# Reading the interface of a minibinder against a Pseudomonas ArsR family regulator

The target is an ArsR family transcriptional regulator from Pseudomonas, possibly a single domain of it: MKRNNLLAKEILEMVSTEDNSGGGLYRSEIFGIFTERYAHQGAGLEPAVSYHLHLLETAGFVKVTRTDHDEDNFEMTWAGHDFIEAN

The starting design is a 91-residue minibinder: NKKKEEEARAEKIRKELLAAFNKLIAAVKALIDNVSEEDLNALIDLFKMLIFRAGSLPSPYASTLRPKFRQTSALLDEMVRKHKAAEAANQ

Predicted starting complex, target first:
Amino acid sequence: MKRNNLLAKEILEMVSTEDNSGGGLYRSEIFGIFTERYAHQGAGLEPAVSYHLHLLETAGFVKVTRTDHDEDNFEMTWAGHDFIEAN
Amino acid sequence: NKKKEEEARAEKIRKELLAAFNKLIAAVKALIDNVSEEDLNALIDLFKMLIFRAGSLPSPYASTLRPKFRQTSALLDEMVRKHKAAEAANQ
Repeated sequence: MKRNNLLAKEILEMVSTEDNSGGGLYRSEIFGIFTERYAHQGAGLEPAVSYHLHLLETAGFVKVTRTDHDEDNFEMTWAGHDFIEAN
Repeated sequence: NKKKEEEARAEKIRKELLAAFNKLIAAVKALIDNVSEEDLNALIDLFKMLIFRAGSLPSPYASTLRPKFRQTSALLDEMVRKHKAAEAANQ
């Protein structure tokens, strides 16, 4: 799957704006937010969102906390904020 | 009027999800020491569906539910650990 810089930025902005308490967002929570905002884009969004969450992790833009029940949590990092502000 | 109707629907859904989270938490607590693998997976799937639905709410409503997400997640992690320990003890 190819990297989409616009989608990566939209996901990162969503994590930034929706995590008011600073405890991060869960993957399925992010899917719910995305589905509500982009329902017209149809099927296939969840695999693309998951792929870009992985890319954001490897870039250091999000911190991922794994759980034993397969529901990862995603938190903003300082570098992730820098990326949003520069782009 | 449309704004008030949208807010009323969001609050109704928030209350329904809150009740569902409280039932899920109670079920996890009741089964935490003695859960089948099938029930464990069903509880995890229910959790994922509830937080998915909560994410679809406008931000102020979704944020009121996040303490329940974290409570349920911690309980599910504990349940998984105990289930694995019980399986290891029986082998």

The site combines a helical face of the target, from S28 to E36, with two loop regions, one carrying Y26 and the other presenting H69 among the acidic D68, D70 and E71. The binder meets it with helix 2, including F47, K48, I51 and F52, and helix 3, including R66, F69, S73 and D77. All structures and binding effects here are computational predictions; nothing was measured.

## 1. S59T and L76R

When S59T and L76R are introduced into the starting design, predicted binding is greatly weakened. Originally, binder S59 hydrogen-bonds to target E18 and L76 rests against target H69. The variant cannot be placed reliably on the target, and neither edit can be blamed individually.

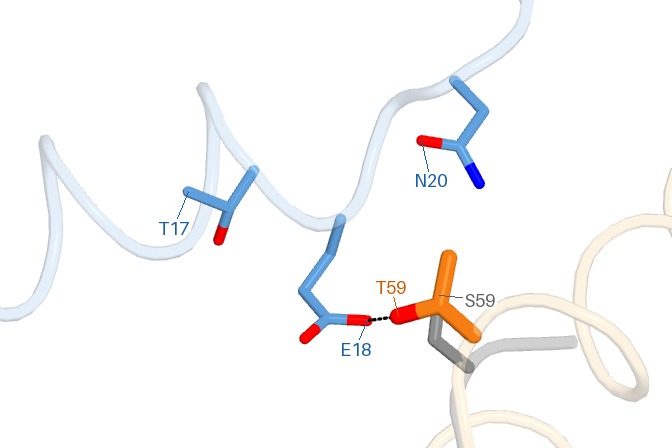
S59T near target T17, E18 and N20, with the old side chain gray, the new one orange and target residues blue. These views use one predicted model apiece and draw its polar contacts as dashes; the discussion ignores those that don't recur across predictions.

## 2. K48T and I51H

Predicted binding with K48T and I51H worsens sharply. Binder K48 normally forms a salt bridge with target D70, while I51 sits against target Y26, S28 and E71. No dependable pose emerges, but threonine cannot supply the charge, and histidine may fit poorly in place of an aliphatic side chain.

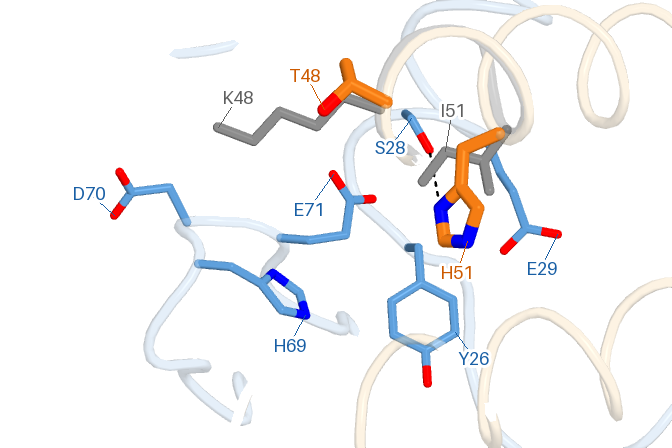
I51H and K48T with target Y26, S28, D70 and E71.

## 3. S73T, L76N and D77Y

Where S73T, L76N and D77Y are made, computed affinity drops steeply. The original helix 3 residues all engage target H69, with S73 and D77 hydrogen-bonding to it. Their replacements only graze it, and a new salt bridge from binder K84 to target D68 apparently cannot compensate.

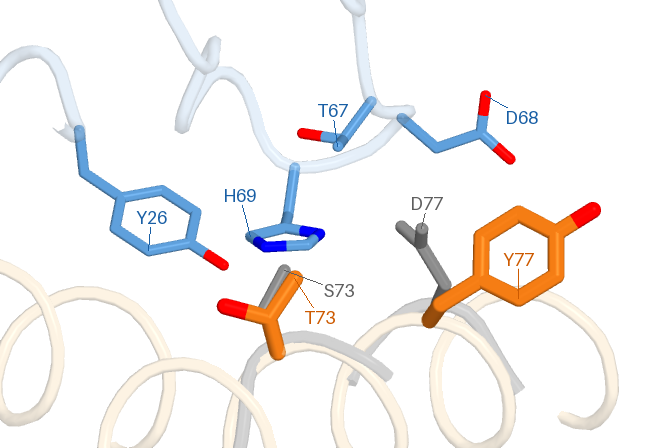
D77Y and S73T beside target Y26, T67, D68 and H69.

## 4. L76H

When L76H is introduced, predicted binding is essentially unchanged. Histidine lies against target H69 as leucine does, suggesting that this contact tolerates some polarity. The edit is not kept.

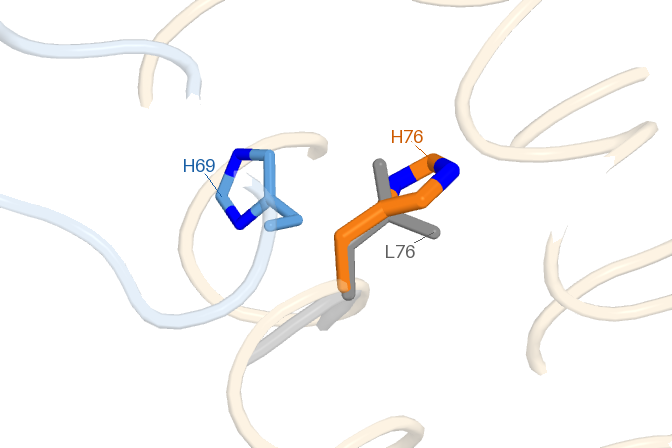
L76H next to target H69.

## 5. I51R and D77L

Modelled binding with I51R and D77L worsens greatly, and no convincing complex forms. Leucine cannot reproduce the hydrogen bonds from binder D77 to target H69 and the D68 backbone, while arginine puts a long, charged chain near target Y26. Either could be responsible.

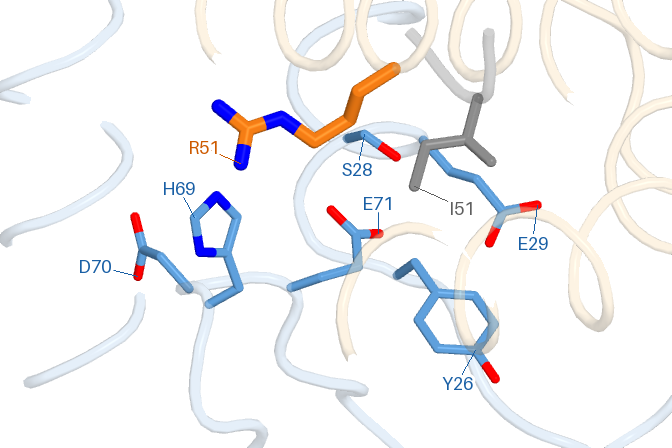
I51R with target Y26, S28, E29 and E71.

## 6. I51A

With I51A alone, expected affinity slips. Isoleucine reaches target Y26, S28 and E71, whereas alanine merely brushes target S28 and E29. A methyl group is probably too small for this space.

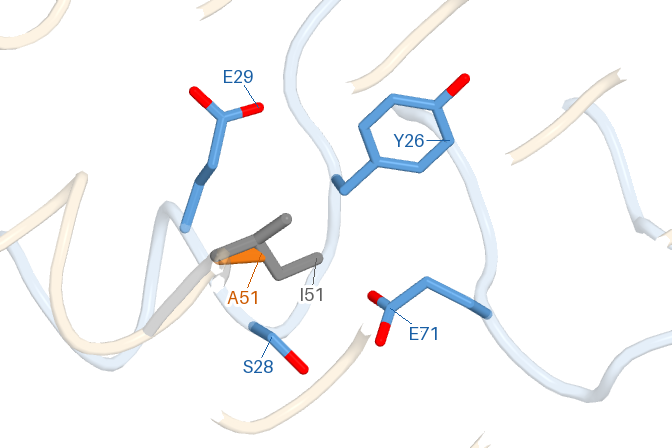
I51A among target Y26, S28, E29 and E71.

## 7. I44L, S59N and F69Y

When I44L, S59N and F69Y enter the running best, still the starting design, predicted binding is much weakened. Each keeps its target partners: H69, E18, and Y26 with E29, respectively. Binder K48, however, loses its hold on target D70. That may contribute, though the contacts at the edited positions do not explain the result.

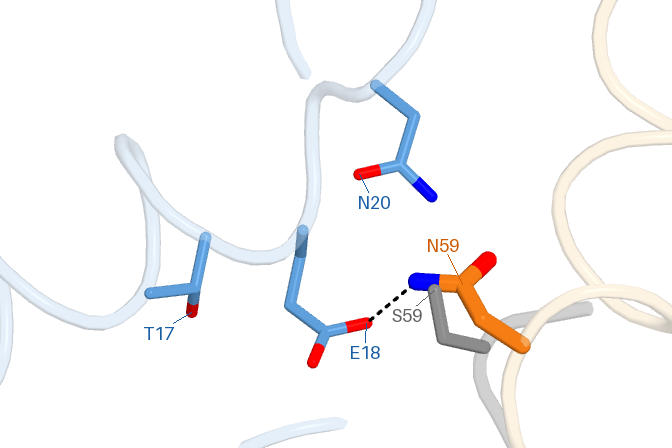
S59N beside target T17, E18 and N20.

## 8. S56M

Predicted binding with S56M improves. Serine, on helix 2, hydrogen-bonds to the backbone of target G32; methionine instead lies across target G32 and E36. Glycine leaves an open patch on a helix, and covering it seems worth more than the hydrogen bond. This variant becomes the running best.

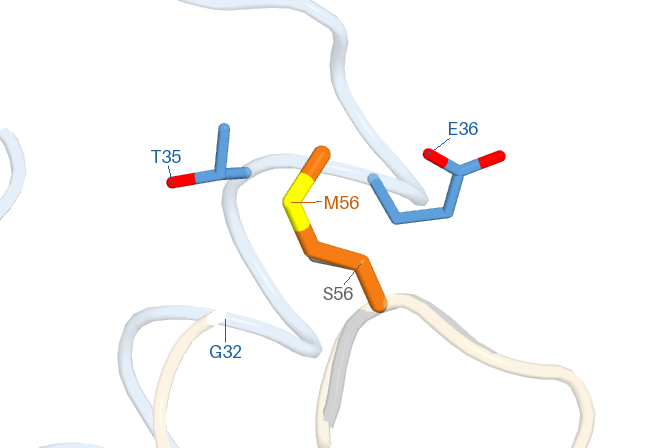
S56M with target G32, T35 and E36.

## 9. G55M, S59N and F69R

Where G55M, S59N and F69R are made, modelled affinity falls a long way. Binder G55 skims the target helix, S59 hydrogen-bonds to target E18 and N20, and F69 contacts target Y26 and E29. Crowding at binder position 55 is plausible, but without a trustworthy pose the cause stays open.

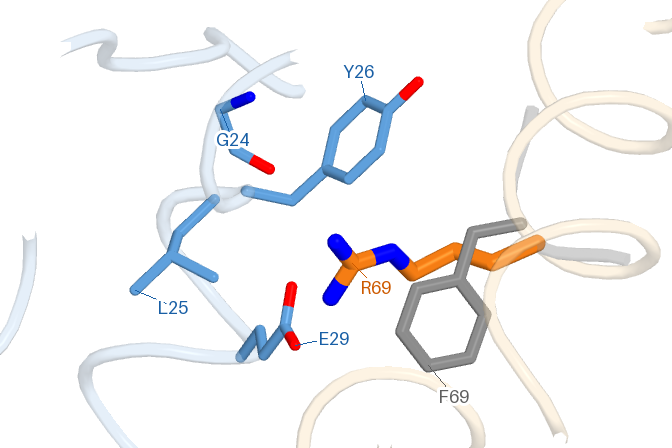
F69R near target Y26 and E29, with the variant laid onto the earlier design's pose.

## 10. F47I, M56Q and L76Y

When F47I, M56Q and L76Y are introduced, predicted binding is weakened. Binder Q56 and Y76 retain their predecessors' partners, but I47 loses the ring's contacts with target H69 and E71. The salt bridge from binder K48 to target D70 also goes, so a looser grip on this loop may be the cost.

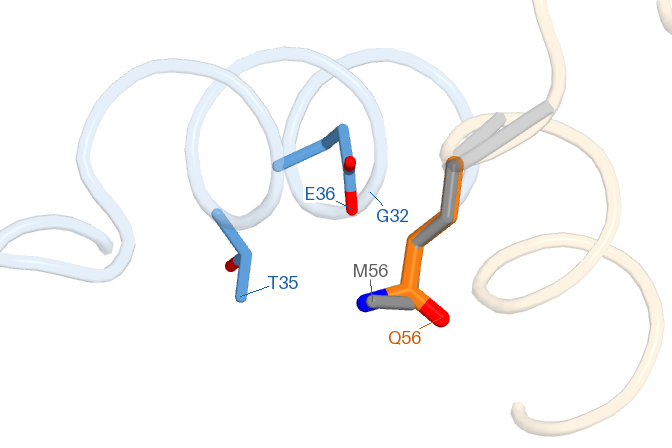
M56Q beside target G32, T35 and E36.

## 11. M56I

Computed binding with M56I worsens. Both side chains touch target G32 and E36, so the contacts alone offer no explanation. Perhaps the longer, unbranched methionine follows the helix surface better.

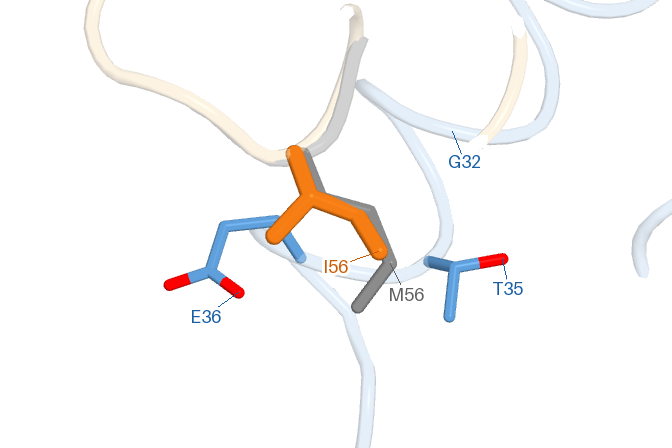
M56I near target G32, T35 and E36.

## 12. I51V and R70F

Where I51V and R70F are made, predicted affinity climbs. Valine keeps target S28 and E29 but gives up Y26. Binder R70 has been hydrogen-bonding to the backbone of target G22; phenylalanine instead settles against target G23 and Y26. This aromatic packing is an attractive explanation, although the edits are not tested separately. Both carry forward.

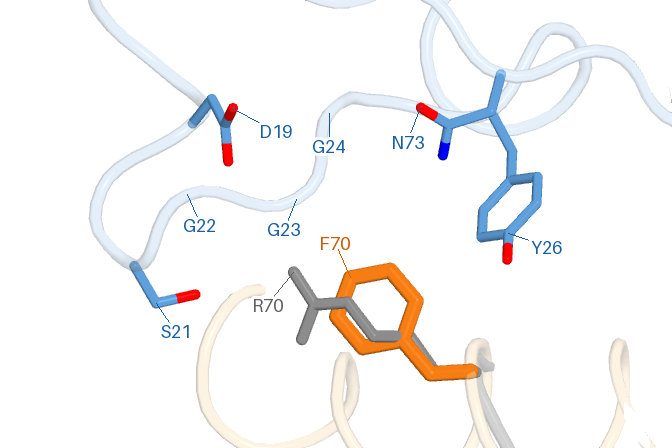
R70F with target G22, G23 and Y26.

## 13. V51R and F70W

When V51R and F70W are introduced into the new running best, predicted binding is severely weakened. Arginine gains a salt bridge to target E71, but binder F47 loses that residue and K48 loses contacts with target D70. Tryptophan trades target Y26 for S21. The new ion pair apparently cannot offset the disturbed packing.

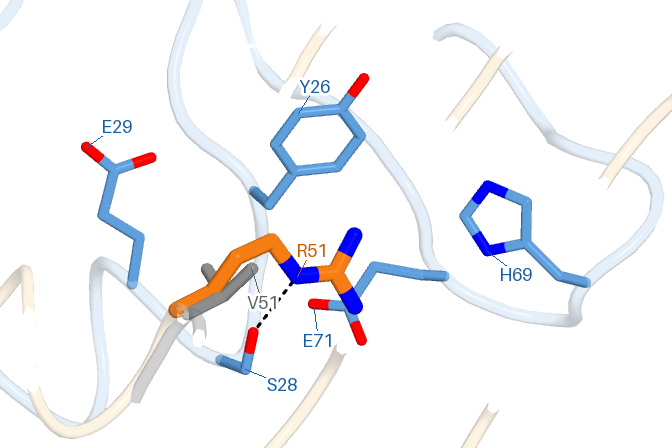
V51R among target Y26, S28 and E71.

## 14. E38K and F69I

Modelled binding with E38K and F69I holds. Binder position 38 makes no persistent target contact either way. Isoleucine keeps target Y26 while releasing E29, suggesting that binder position 69 need not be aromatic. Neither edit is retained.

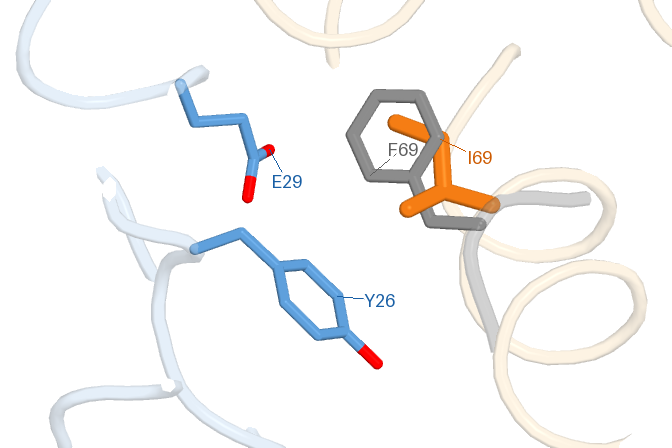
F69I beside target Y26 and E29.

## 15. F52T and G55Y

Where F52T and G55Y are made, computed affinity plunges. Binder F52 spans target S28, F31, G32 and T35; threonine reaches only G32 and the S28 backbone. Tyrosine engages target E29, G32 and I33, yet binder M56 loses its contacts. Both the missing ring and the added bulk could spoil the fit against the helix.

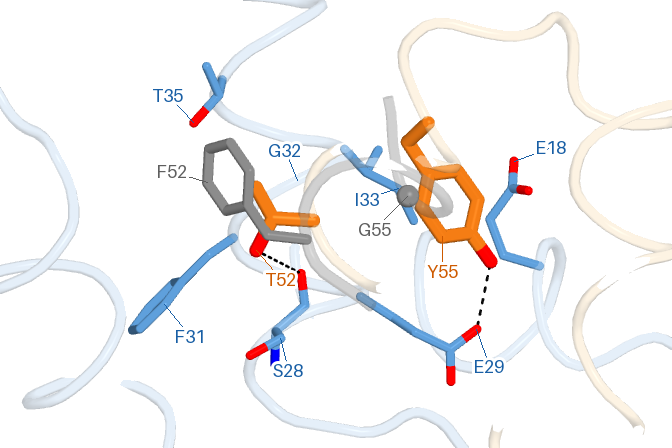
F52T and G55Y with target S28, E29, F31, G32, I33 and T35.

## 16. M56S

When M56S restores the original serine, predicted binding is weakened. The hydrogen bond to the target G32 backbone returns, replacing the packing across G32 and E36. This supports the preference for methionine in a second background.

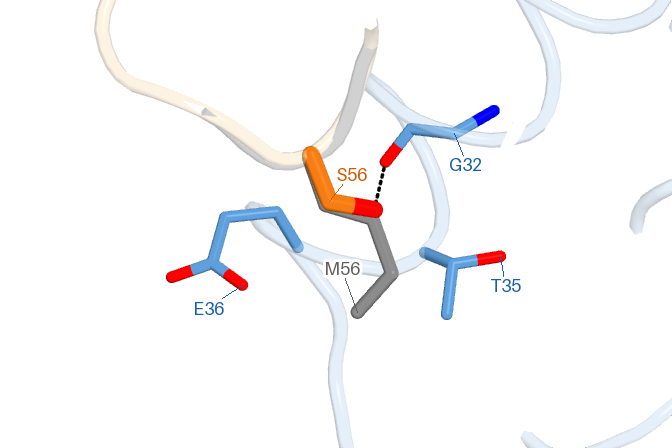
M56S next to target G32, T35 and E36.

## 17. V28I, R66K and F69M

Predicted binding with V28I, R66K and F69M improves. Lysine preserves the salt bridge to target E29, touches target S21, and hydrogen-bonds to the target backbone at G24 instead of E18. Methionine maintains contact with target Y26 and E29, and binder V51 now reaches that tyrosine too. Binder position 28, on helix 1, has no lasting target contact. No single edit can be credited; all three join the running best.

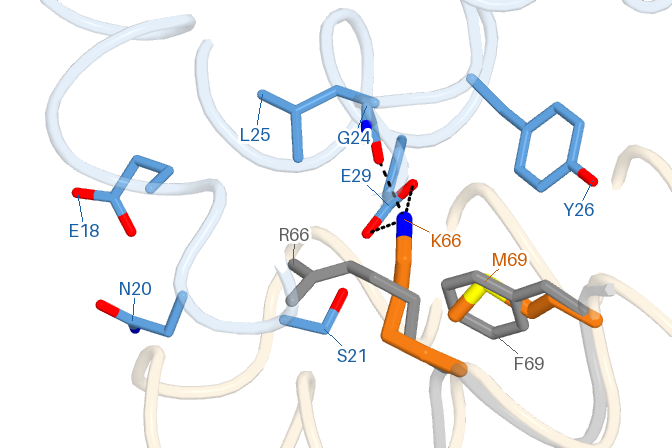
R66K and F69M with target E18, S21, G24, Y26 and E29.

## 18. G55S, K66Y and D77K

Where G55S, K66Y and D77K are made, expected affinity drops heavily, and the binder docks differently. Serine meets target G32 and T35, tyrosine moves to target I33 and E36, and lysine leaves the target H69 loop for G24, Y26 and N73. Removing polar anchors may have freed helix 3 to shift.

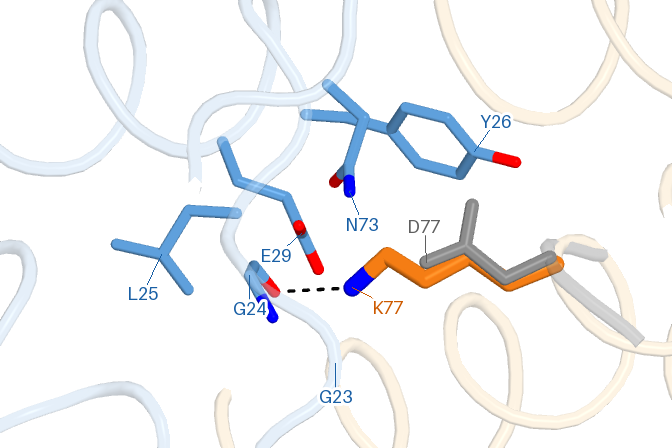
D77K near target G24, Y26 and N73, with the old binder laid onto the new pose.

## 19. G55H and L76Q

When G55H and L76Q are introduced, predicted binding is greatly weakened. Glutamine still touches target H69. Histidine hydrogen-bonds to target E29 and contacts I33, but binder M56 comes away from target G32 and E36. As with G55Y, a ring here may wedge the helices apart, though the edit is never tested alone.

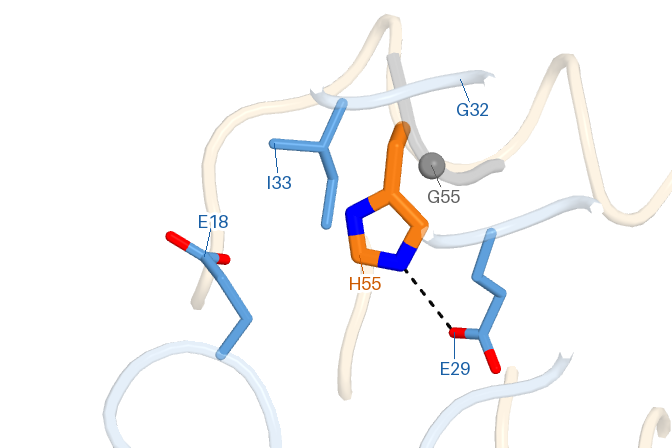
G55H beside target E18, E29, G32 and I33.

## What this target wants

The best design is variant 17, which carries V28I, I51V, S56M, R66K, F69M and R70F and is predicted to bind far better than the start.

Its sequence is: NKKKEEEARAEKIRKELLAAFNKLIAAIKALIDNVSEEDLNALIDLFKMLVFRAGMLPSPYASTLKPKMFQTSALLDEMVRKHKAAEAANQ

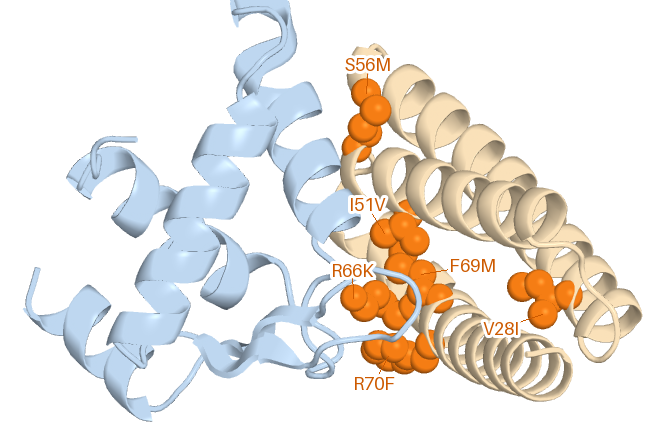
The whole final complex, with the target pale blue, the binder pale orange and side chains that differ from the start as orange spheres.

Along the target helix, the predictions favor close, nonpolar coverage by binder F52 and M56, with glycine at 55. Methionine has the cleanest evidence, outperforming both serine and isoleucine in single edits.

Around target Y26, they favor hydrophobic binder residues: valine or isoleucine at 51, phenylalanine at 70, and methionine at 69, where phenylalanine and isoleucine also serve. A positive side chain at binder position 66 pairs with target E29.

At the target H69 loop, the favored designs retain binder F47 for packing, K48 for its salt bridge to target D70, and S73 and D77 for hydrogen bonds, even though D77 lies near the like-charged target D68. Binder position 76 accepts leucine or histidine.

The predictions argue against alanine at binder position 51. On evidence from combined edits only, they also disfavor arginine or histidine there, any enlargement of G55, smaller residues at 47 or 52, and replacement of K48 or D77. Several poorer variants gain a hydrogen bond or salt bridge, so each new contact should be weighed against what its neighbours lose.